The target was a VOC family protein from Nitrososphaerota.

Target sequence: MDSVTHFEIPCRDQPKMQKFYEDVFGWKIAKLPDMDYHWVTTTDMDPDTWMPKSPGAINGGMRRKETPQDGPVIVLSVKSLDESLRTVTGSGGSIVFPKKEIGEHGYYAQVSDIEGNVLGLWQSKAHD

Starting minibinder sequence: RRLSPEELERIFDAAFEVLRKEPGMSERQADRVVSMILVMQGIRGGDLDEVLEFLEERRRRRQ

Structure prediction before any mutation:
Amino acid sequence: MDSVTHFEIPCRDQPKMQKFYEDVFGWKIAKLPDMDYHWVTTTDMDPDTWMPKSPGAINGGMRRKETPQDGPVIVLSVKSLDESLRTVTGSGGSIVFPKKEIGEHGYYAQVSDIEGNVLGLWQSKAHD
Amino acid sequence: RRLSPEELERIFDAAFEVLRKEPGMSERQADRVVSMILVMQGIRGGDLDEVLEFLEERRRRRQ
């Protein structure tokens, strides 16, 4: 079973969107300097296990909204990106962005499901 | 305009410092998350080749 481990919320009016999510849902949102990107904390992490303190909770980001059709994106952690990409294409999905190695940490790709929703796929190389 | 390796280093280091201060975030996790964010931003912004080369150079320096 491959879990969702990251998400992105597209955002045009950053100050208003940040206030909305902070006021309504209590998120913590911090700008990454020199990037049009904010880190979104929905849960504290357990310093001993390095897992979310709230079971099933995930952290994510806020990024620039490029088109009106941009919507939330999820990123799944997969065991084998090669196998996942093969299964995606064999099941009617497609590869939007091919597998790329991300330094020493893992591999990333983007796919679309059978209805055109774009998903991020991440495979870790090593234990965190 | 294309980002230089020096600009990417500054951007990376600044984002890393924000993430490493998060409770329960290890330095390795922060490095991983910033690397992923840069790749996702590069895909959308058209700077991906520069980002990937920067991350590969960074990996080599740490070996």
């Amino acid at each position: 079973m491959d879990s969702v481990t990251h998400f992105e919320i597209p955002c045009r009016d950053q100050p208003k969107m940040q206030k909305f999510y902070e006021d309504v849902f209590g998120w913590k949102i911090a700008k990454l300097p020199d990037m049009d990107y904010h880190w979104v904390t929905t849960t504290d992490m357990d310093p001993d296990t390095w897992m979310p303190k709230s079971p099933g909770a995930i952290n994510g980001g806020m990024r620039r909204k490029e088109t009106p059709q941009d919507g939330p994106v999820i990123v799944l952690s997969v065991k084998s990106l090669d196998e996942s990409l093969r299964t995606v294409t064999g099941s009617g999905g497609s590869i939007v962005f091919p597998k790329k190695e991300i330094g020493e940490h893992g591999y990333y790709a983007q796919v679309s499901d059978i209805e055109g929703n774009v998903l991020g796929l991440w495979q870790s190389k090593a234990h965190d | 305009r294309r980002l230089s390796p020096e600009e990417l280093e500054r951007i990376f280091d600044a984002a890393f410092e924000v993430l490493r201060k998060e409770p329960g975030m290890s330095e390795r996790q922060a490095d991983r998350v910033v690397s992923m964010i840069l790749v996702m931003q590069g895909i959308r912004g058209g700077d991906l080749d520069e980002v990937l080369e920067f991350l590969e150079e960074r990996r080599r320096r740490r070996q």

All structures and effects on binding described here were computed predictions, not laboratory measurements.

The first candidate changed binder arginine 28 to tyrosine, isoleucine 37 to methionine and leucine 55 to tryptophan. Placed in the starting design, which served as the initial template, these mutations shifted predicted binding very unfavorably. Arg28 had formed a salt bridge with target Glu104, Ile37 had rested against target Leu32, Tyr37 and Trp39, and Leu55 had only grazed the target. The candidate could not be positioned reliably, so neither its new contacts nor the mutation responsible could be identified.

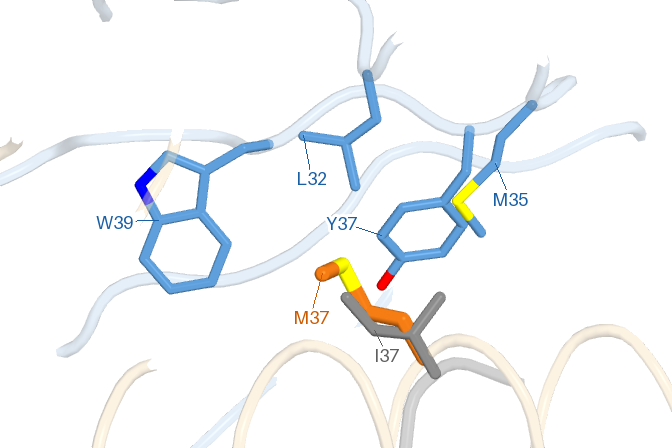
Binder isoleucine 37 to methionine beside target Leu32, Met35, Tyr37 and Trp39, with the old side chain gray, the new one orange and target residues blue. Throughout, dashed lines are the polar contacts of just the one model drawn; the text counts only contacts that most of the models share.

For the candidate with glutamate 22 to tyrosine, aspartate 31 to proline and leucine 52 to phenylalanine, predicted binding was far weaker than the template's. Binder Glu22 and Asp31 had made hydrogen bonds to target Thr41 and His105, respectively, while Leu52 had leaned on target Lys100. No dependable binding arrangement emerged. Proline lacks a backbone amide hydrogen and may have disturbed helix 2, although it was not tested alone.

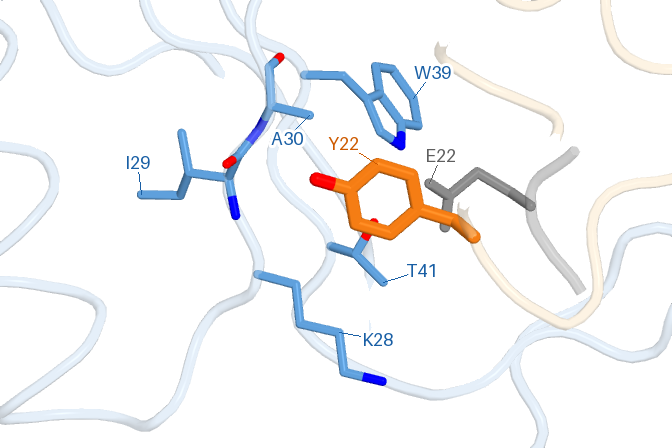
Binder glutamate 22 to tyrosine near target Ala30, Trp39 and Thr41.

Compared with the template, the binder carrying serine 26 to proline and leucine 48 to alanine showed a large gain in predicted affinity, and it became the template. Both positions kept their partners: Pro26 in the loop lay against target Trp50, and Ala48 in helix 3 against target Phe97. Nearby, binder Pro23 replaced Glu22 against target Trp39, and binder Met25 reached target Trp50. Proline may have stiffened the loop in a shape suited to these tryptophans, but the smaller side chain at 48 could also have contributed.

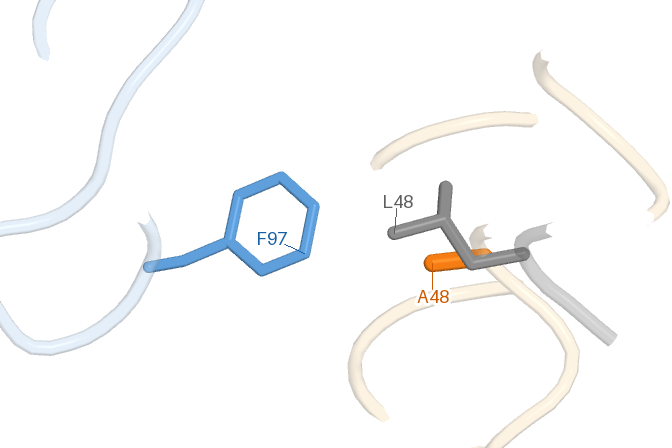
Binder leucine 48 to alanine beside target Phe97.

In the candidate with serine 35 to lysine and arginine 44 to tyrosine, predicted recognition of the target was far poorer. In helix 2, Ser35 had only brushed target Ile102 and His105, whereas Arg44 had paired with target Asp70 and lain against target Arg63. Tyrosine would remove the charge repulsion with Arg63 but also the salt bridge. That may have been a poor trade, though there was no trustworthy complex in which to check it.

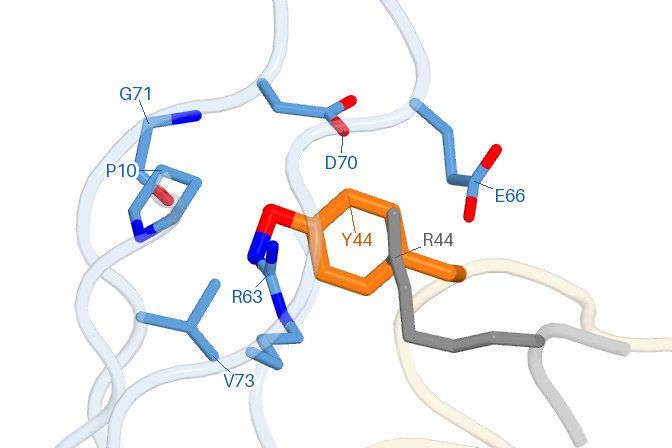
Binder arginine 44 to tyrosine near target Arg63, Glu66 and Asp70.

With aspartate 31 to glutamate and serine 35 to methionine, the binder's predicted hold on the target was essentially unchanged, and the template was kept. Like the aspartate, binder Glu31 hydrogen-bonded to target His105 and sat near the negative charge of target Glu104. The new methionine made fuller contact with target Ile102 and His105, while binder Arg28 parted from target Asp128. The added packing brought no evident net benefit.

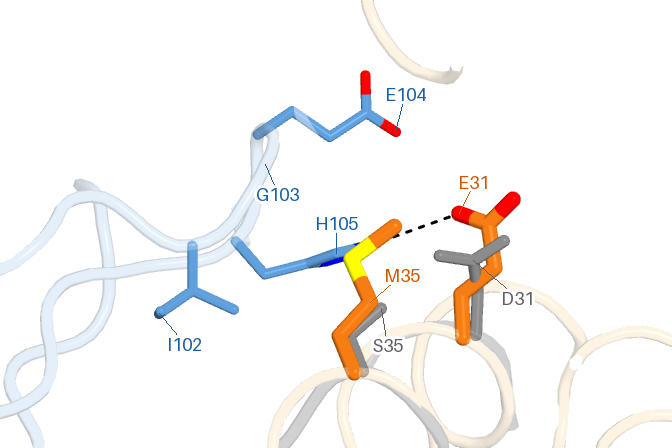
Binder aspartate 31 to glutamate and serine 35 to methionine beside target Ile102, Glu104 and His105.

Methionine 36 to leucine and arginine 59 to alanine, when placed in the template, shifted predicted binding favorably, and both were carried forward. In helix 2, Leu36 kept the methionine's contacts with target His6 and Trp122 and added Tyr108, suggesting that a branched hydrophobic side chain suited this aromatic patch. In helix 3, Ala59 still met target Gly103 and Glu104, so those contacts did not require arginine. Binder Arg32 also gained a hydrogen bond to target Ser124. Either mutation could have driven the gain.

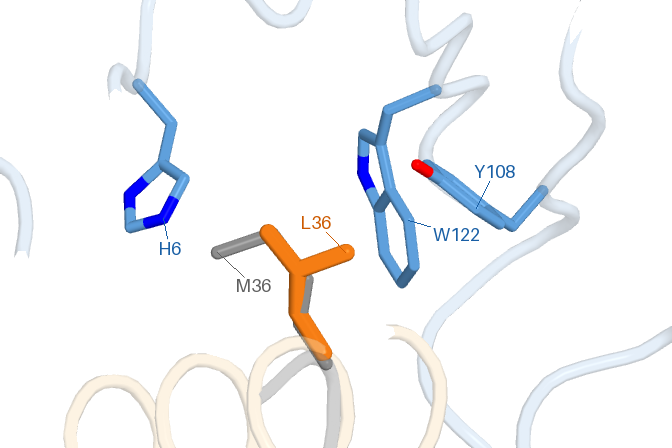
Binder methionine 36 to leucine among target His6, Tyr108 and Trp122.

The next candidate carried arginine 32 to alanine and glycine 45 to glutamine, and its modelled binding was weaker than the template's. Binder Arg32 had lain against target His105 and Trp122, with a hydrogen bond to Ser124 and a salt bridge to Asp128. Alanine retained only packing against His105, and neighboring binder Arg28 lost contacts with target His127 and Asp128. Position 45 had no stable target contact before or after, making the loss of arginine the likelier cause.

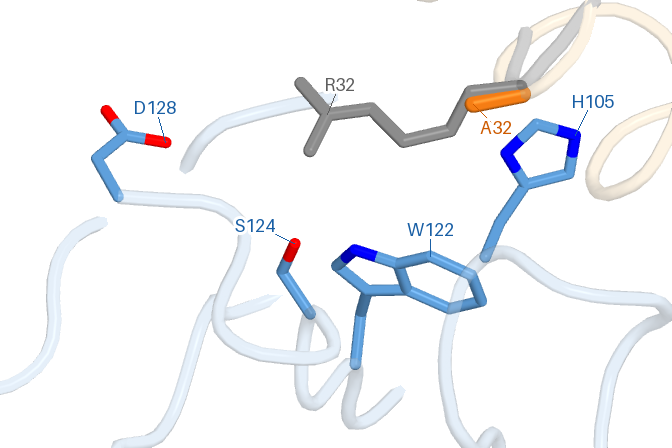
Binder arginine 32 to alanine near target His105, Trp122, Ser124 and Asp128.

Relative to the template, the binder with serine 35 to tryptophan, valine 39 to isoleucine and arginine 44 to tyrosine showed a large loss of predicted affinity. All three lay in helix 2, where Val39 had fitted against target Ile102 and Tyr108. The candidate's placement was too uncertain to assign contacts. Added bulk and the missing salt bridge to target Asp70 were both plausible causes.

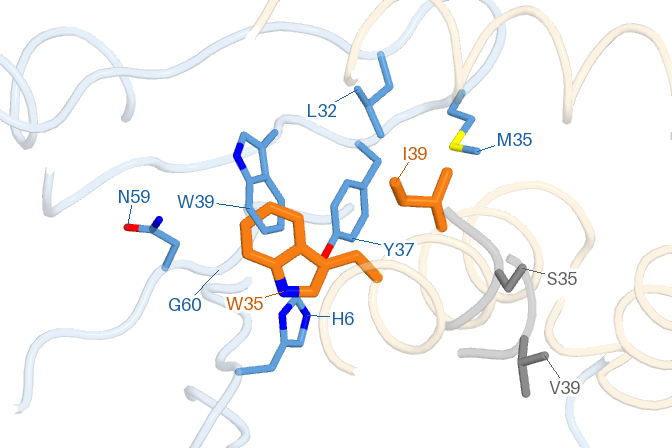
Binder serine 35 to tryptophan and valine 39 to isoleucine, overlaid on the template's pose, with target His6, Leu32, Met35, Tyr37 and Trp39.

In the candidate with arginine 28 to asparagine and isoleucine 37 to leucine, computed recognition of the target was poorer. Arg28 had bonded to the backbone of target His127 and paired with Asp128, whereas the shorter, neutral asparagine merely grazed target His105. Binder Ile37 had touched target Leu32, Met35, Tyr37 and Trp39, but leucine kept only Tyr37. Since the two side chains are equal in size, the position of the branch appeared to matter for this packing.

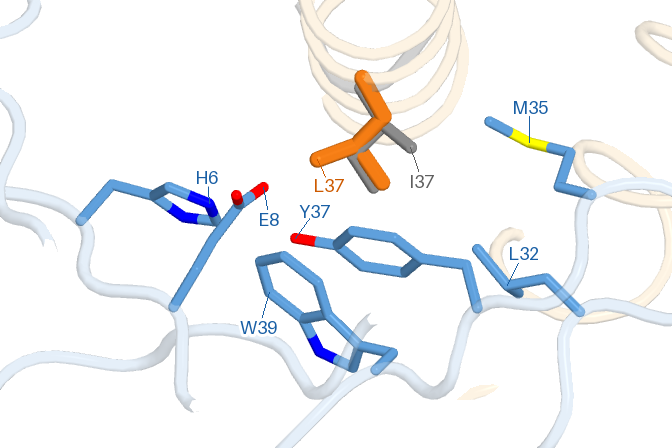
Binder isoleucine 37 to leucine beside target Leu32, Met35, Tyr37 and Trp39.

With valine 33 to methionine, valine 39 to aspartate and leucine 55 to tyrosine, the binder's predicted hold loosened sharply. Binder Val33 had rested on target Trp39, and binder Val39 on target Ile102 and Tyr108. No credible complex was obtained. Burying aspartate's charge against a hydrophobic surface would probably be costly, although the two larger side chains may also have interfered.

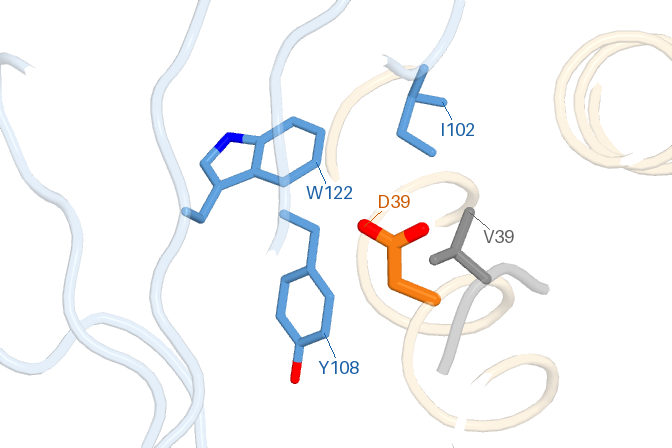
Binder valine 39 to aspartate near target Ile102, Tyr108 and Trp122.

Introducing arginine 32 to alanine and valine 33 to threonine into the template shifted predicted binding unfavorably. Threonine, similar in shape to valine, stayed against target Trp39. Ala32 again gave up target Trp122, Ser124 and Asp128, and binder Arg28 again lost contacts at the target's C terminus. Seeing the same losses alongside a different second mutation strengthened the case that Arg32 mattered.

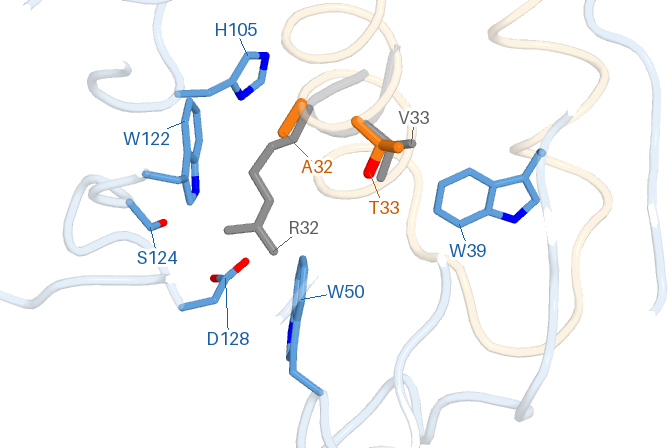
Binder arginine 32 to alanine and valine 33 to threonine with target Trp39, His105, Trp122 and Asp128.

For the candidate with isoleucine 11 to asparagine, methionine 25 to proline and arginine 62 to histidine, computed binding was far weaker than the template's. Ile11 in helix 1 had contacted target Met35, Met25 in the loop had covered target Trp39, and Arg62 in helix 3 had formed a salt bridge with target Glu104. The mutations put hydrophobic packing and a charge pair at risk together, and without a reliable structure their effects could not be separated.

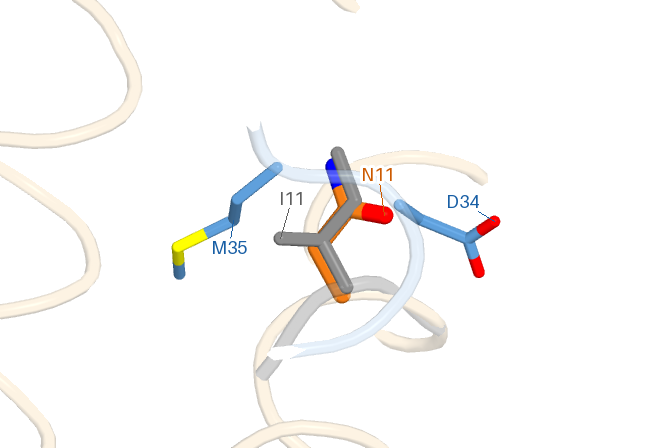
Binder isoleucine 11 to asparagine, overlaid on the template's pose, near target Asp34 and Met35.

Compared with the template, the binder carrying arginine 28 to lysine and glutamine 29 to aspartate lost predicted affinity. Lysine preserved the positive charge but not the contacts with target His127 and Asp128, suggesting that arginine's reach and broad hydrogen-bonding group were useful. Asp29 lost the glutamine's contact with target Trp50. Binder Arg32 also lost its polar links to target Ser124 and Asp128, so the disturbance extended along helix 2.

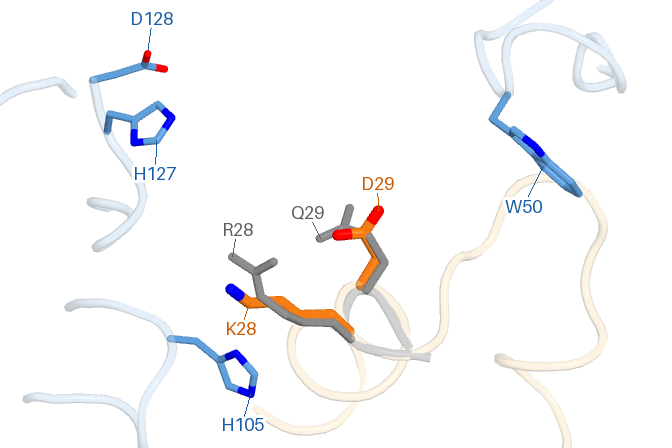
Binder arginine 28 to lysine and glutamine 29 to aspartate with target Trp50, His105, His127 and Asp128.

In the candidate with alanine 14 to valine and valine 39 to leucine, predicted recognition was poorer. Val14 in helix 1 still touched target Pro33, and Leu39 added target Phe97 to the existing contacts with Ile102 and Tyr108. Binder Ile37 did separate from target Leu32, but the contacts offered no clear explanation for the decline.

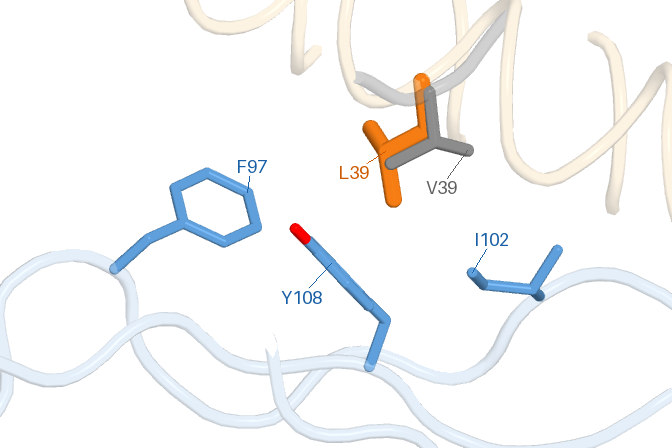
Binder valine 39 to leucine beside target Phe97, Ile102 and Tyr108.

With serine 35 to isoleucine and leucine 55 to tyrosine, the binder's modelled hold loosened. Both original residues had scarcely reached the target. Ile35 now met target Ile102, while Tyr55 lay against target Ile102, Gly103 and His105 and hydrogen-bonded to the histidine. Elsewhere, binder Arg28 lost its bond to the backbone of target His127, and packing around target Trp39 changed. Filling this gap may have nudged the binder away from other useful contacts.

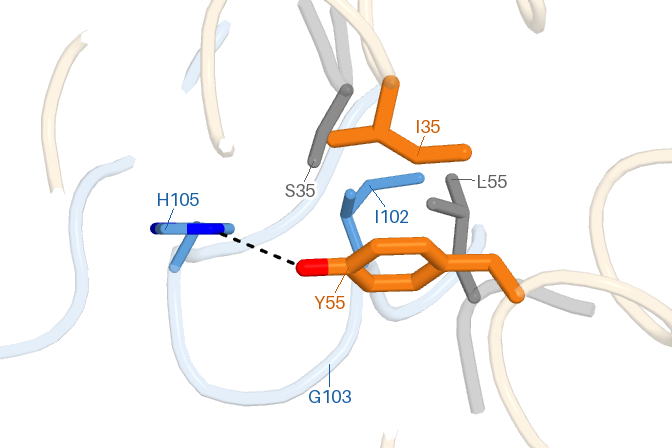
Binder leucine 55 to tyrosine and serine 35 to isoleucine near target Ile102, Gly103 and His105.

Proline 23 to valine, glutamate 56 to alanine and arginine 62 to lysine together shifted predicted binding favorably, and this candidate became the template. At the end of helix 1, Pro23 had only skimmed target Met45, whereas Val23 settled against target Trp39 and Trp50. Ala56 made no lasting contact, and Lys62 preserved the salt bridge to target Glu104. Binder Gln41 gained a hydrogen bond to the backbone of target Met35, though binder Arg32 lost its bond to target Ser124. Hydrophobic cover for the tryptophans was a plausible source of the gain, but valine was not tested alone.

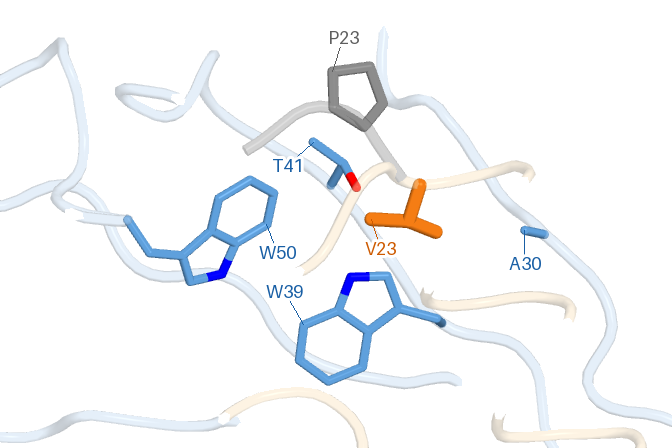
Binder proline 23 to valine, with the earlier binder overlaid on the new pose, near target Ala30, Trp39, Thr41 and Trp50.

The candidate with methionine 25 to leucine, arginine 32 to serine and leucine 38 to tryptophan was predicted to bind more weakly than the template. Leu25 kept target Trp50 but lost Trp39, and Ser32 kept target His105 but lost Trp122 and Asp128. Binder Trp38 touched target Met35, as the leucine had. Binder Arg28 also came away from target His127, echoing the alanine candidates and suggesting that a short residue at 32 was again part of the problem.

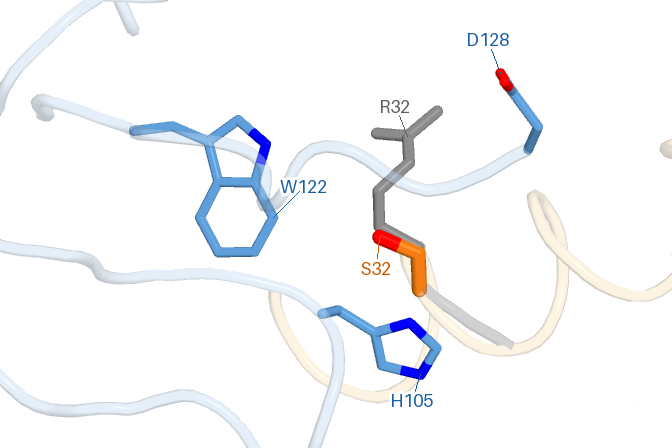
Binder arginine 32 to serine near target His105, Trp122 and Asp128.

The best design overall carried Val23, Pro26, Leu36, Ala48, Ala56, Ala59 and Lys62. It was predicted to bind far better than the starting design, with a confidently modelled interface.

Final sequence: RRLSPEELERIFDAAFEVLRKEVGMPERQADRVVSLILVMQGIRGGDADEVLEFLAERARRKQ

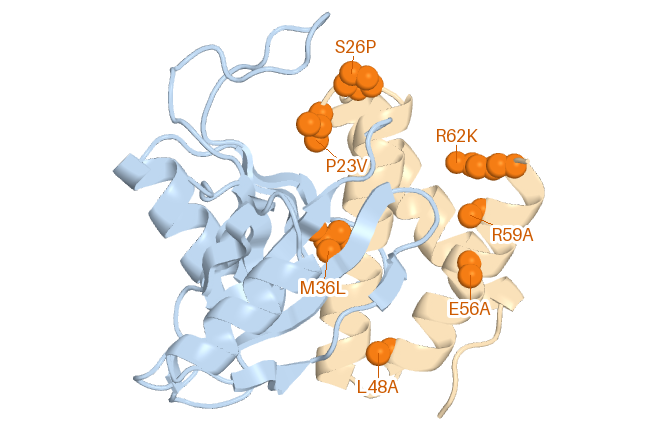
The whole final complex, with the target pale blue, the binder pale orange and side chains that differ from the start as orange spheres.

The predictions favored a binder that covered the target's aromatic and aliphatic surfaces with modestly sized hydrophobic side chains. Binder Ile11, Ala14, Ala15, Val18 and Leu19 lined the target loop from Leu32 to Met35, while binder Val23, Met25, Pro26, Gln29 and Val33 covered target Trp39 and Trp50. Along helix 2, the favored design had Leu36 against target Tyr108 and Trp122, a beta-branched Ile37 against target Met35, Tyr37 and Trp39, and a compact Val39 against target Ile102. Alanine sufficed at binder positions 48, 56 and 59.

Around that core, the predictions favored long, positively charged side chains: binder Arg28 and Arg32 toward the target's C terminus, Arg44 opposite target Asp70, and lysine or arginine at 62 opposite target Glu104. Arg32 had the most consistent support, although every mutation was tested in combination. The changes to avoid, on this evidence, were replacing the arginines at 28, 32 or 44, putting proline at 25 or 31, and placing polar or charged residues at 11 or 39. Extra bulk at binder positions 35 and 55 never came with better predicted binding, even when it added contacts.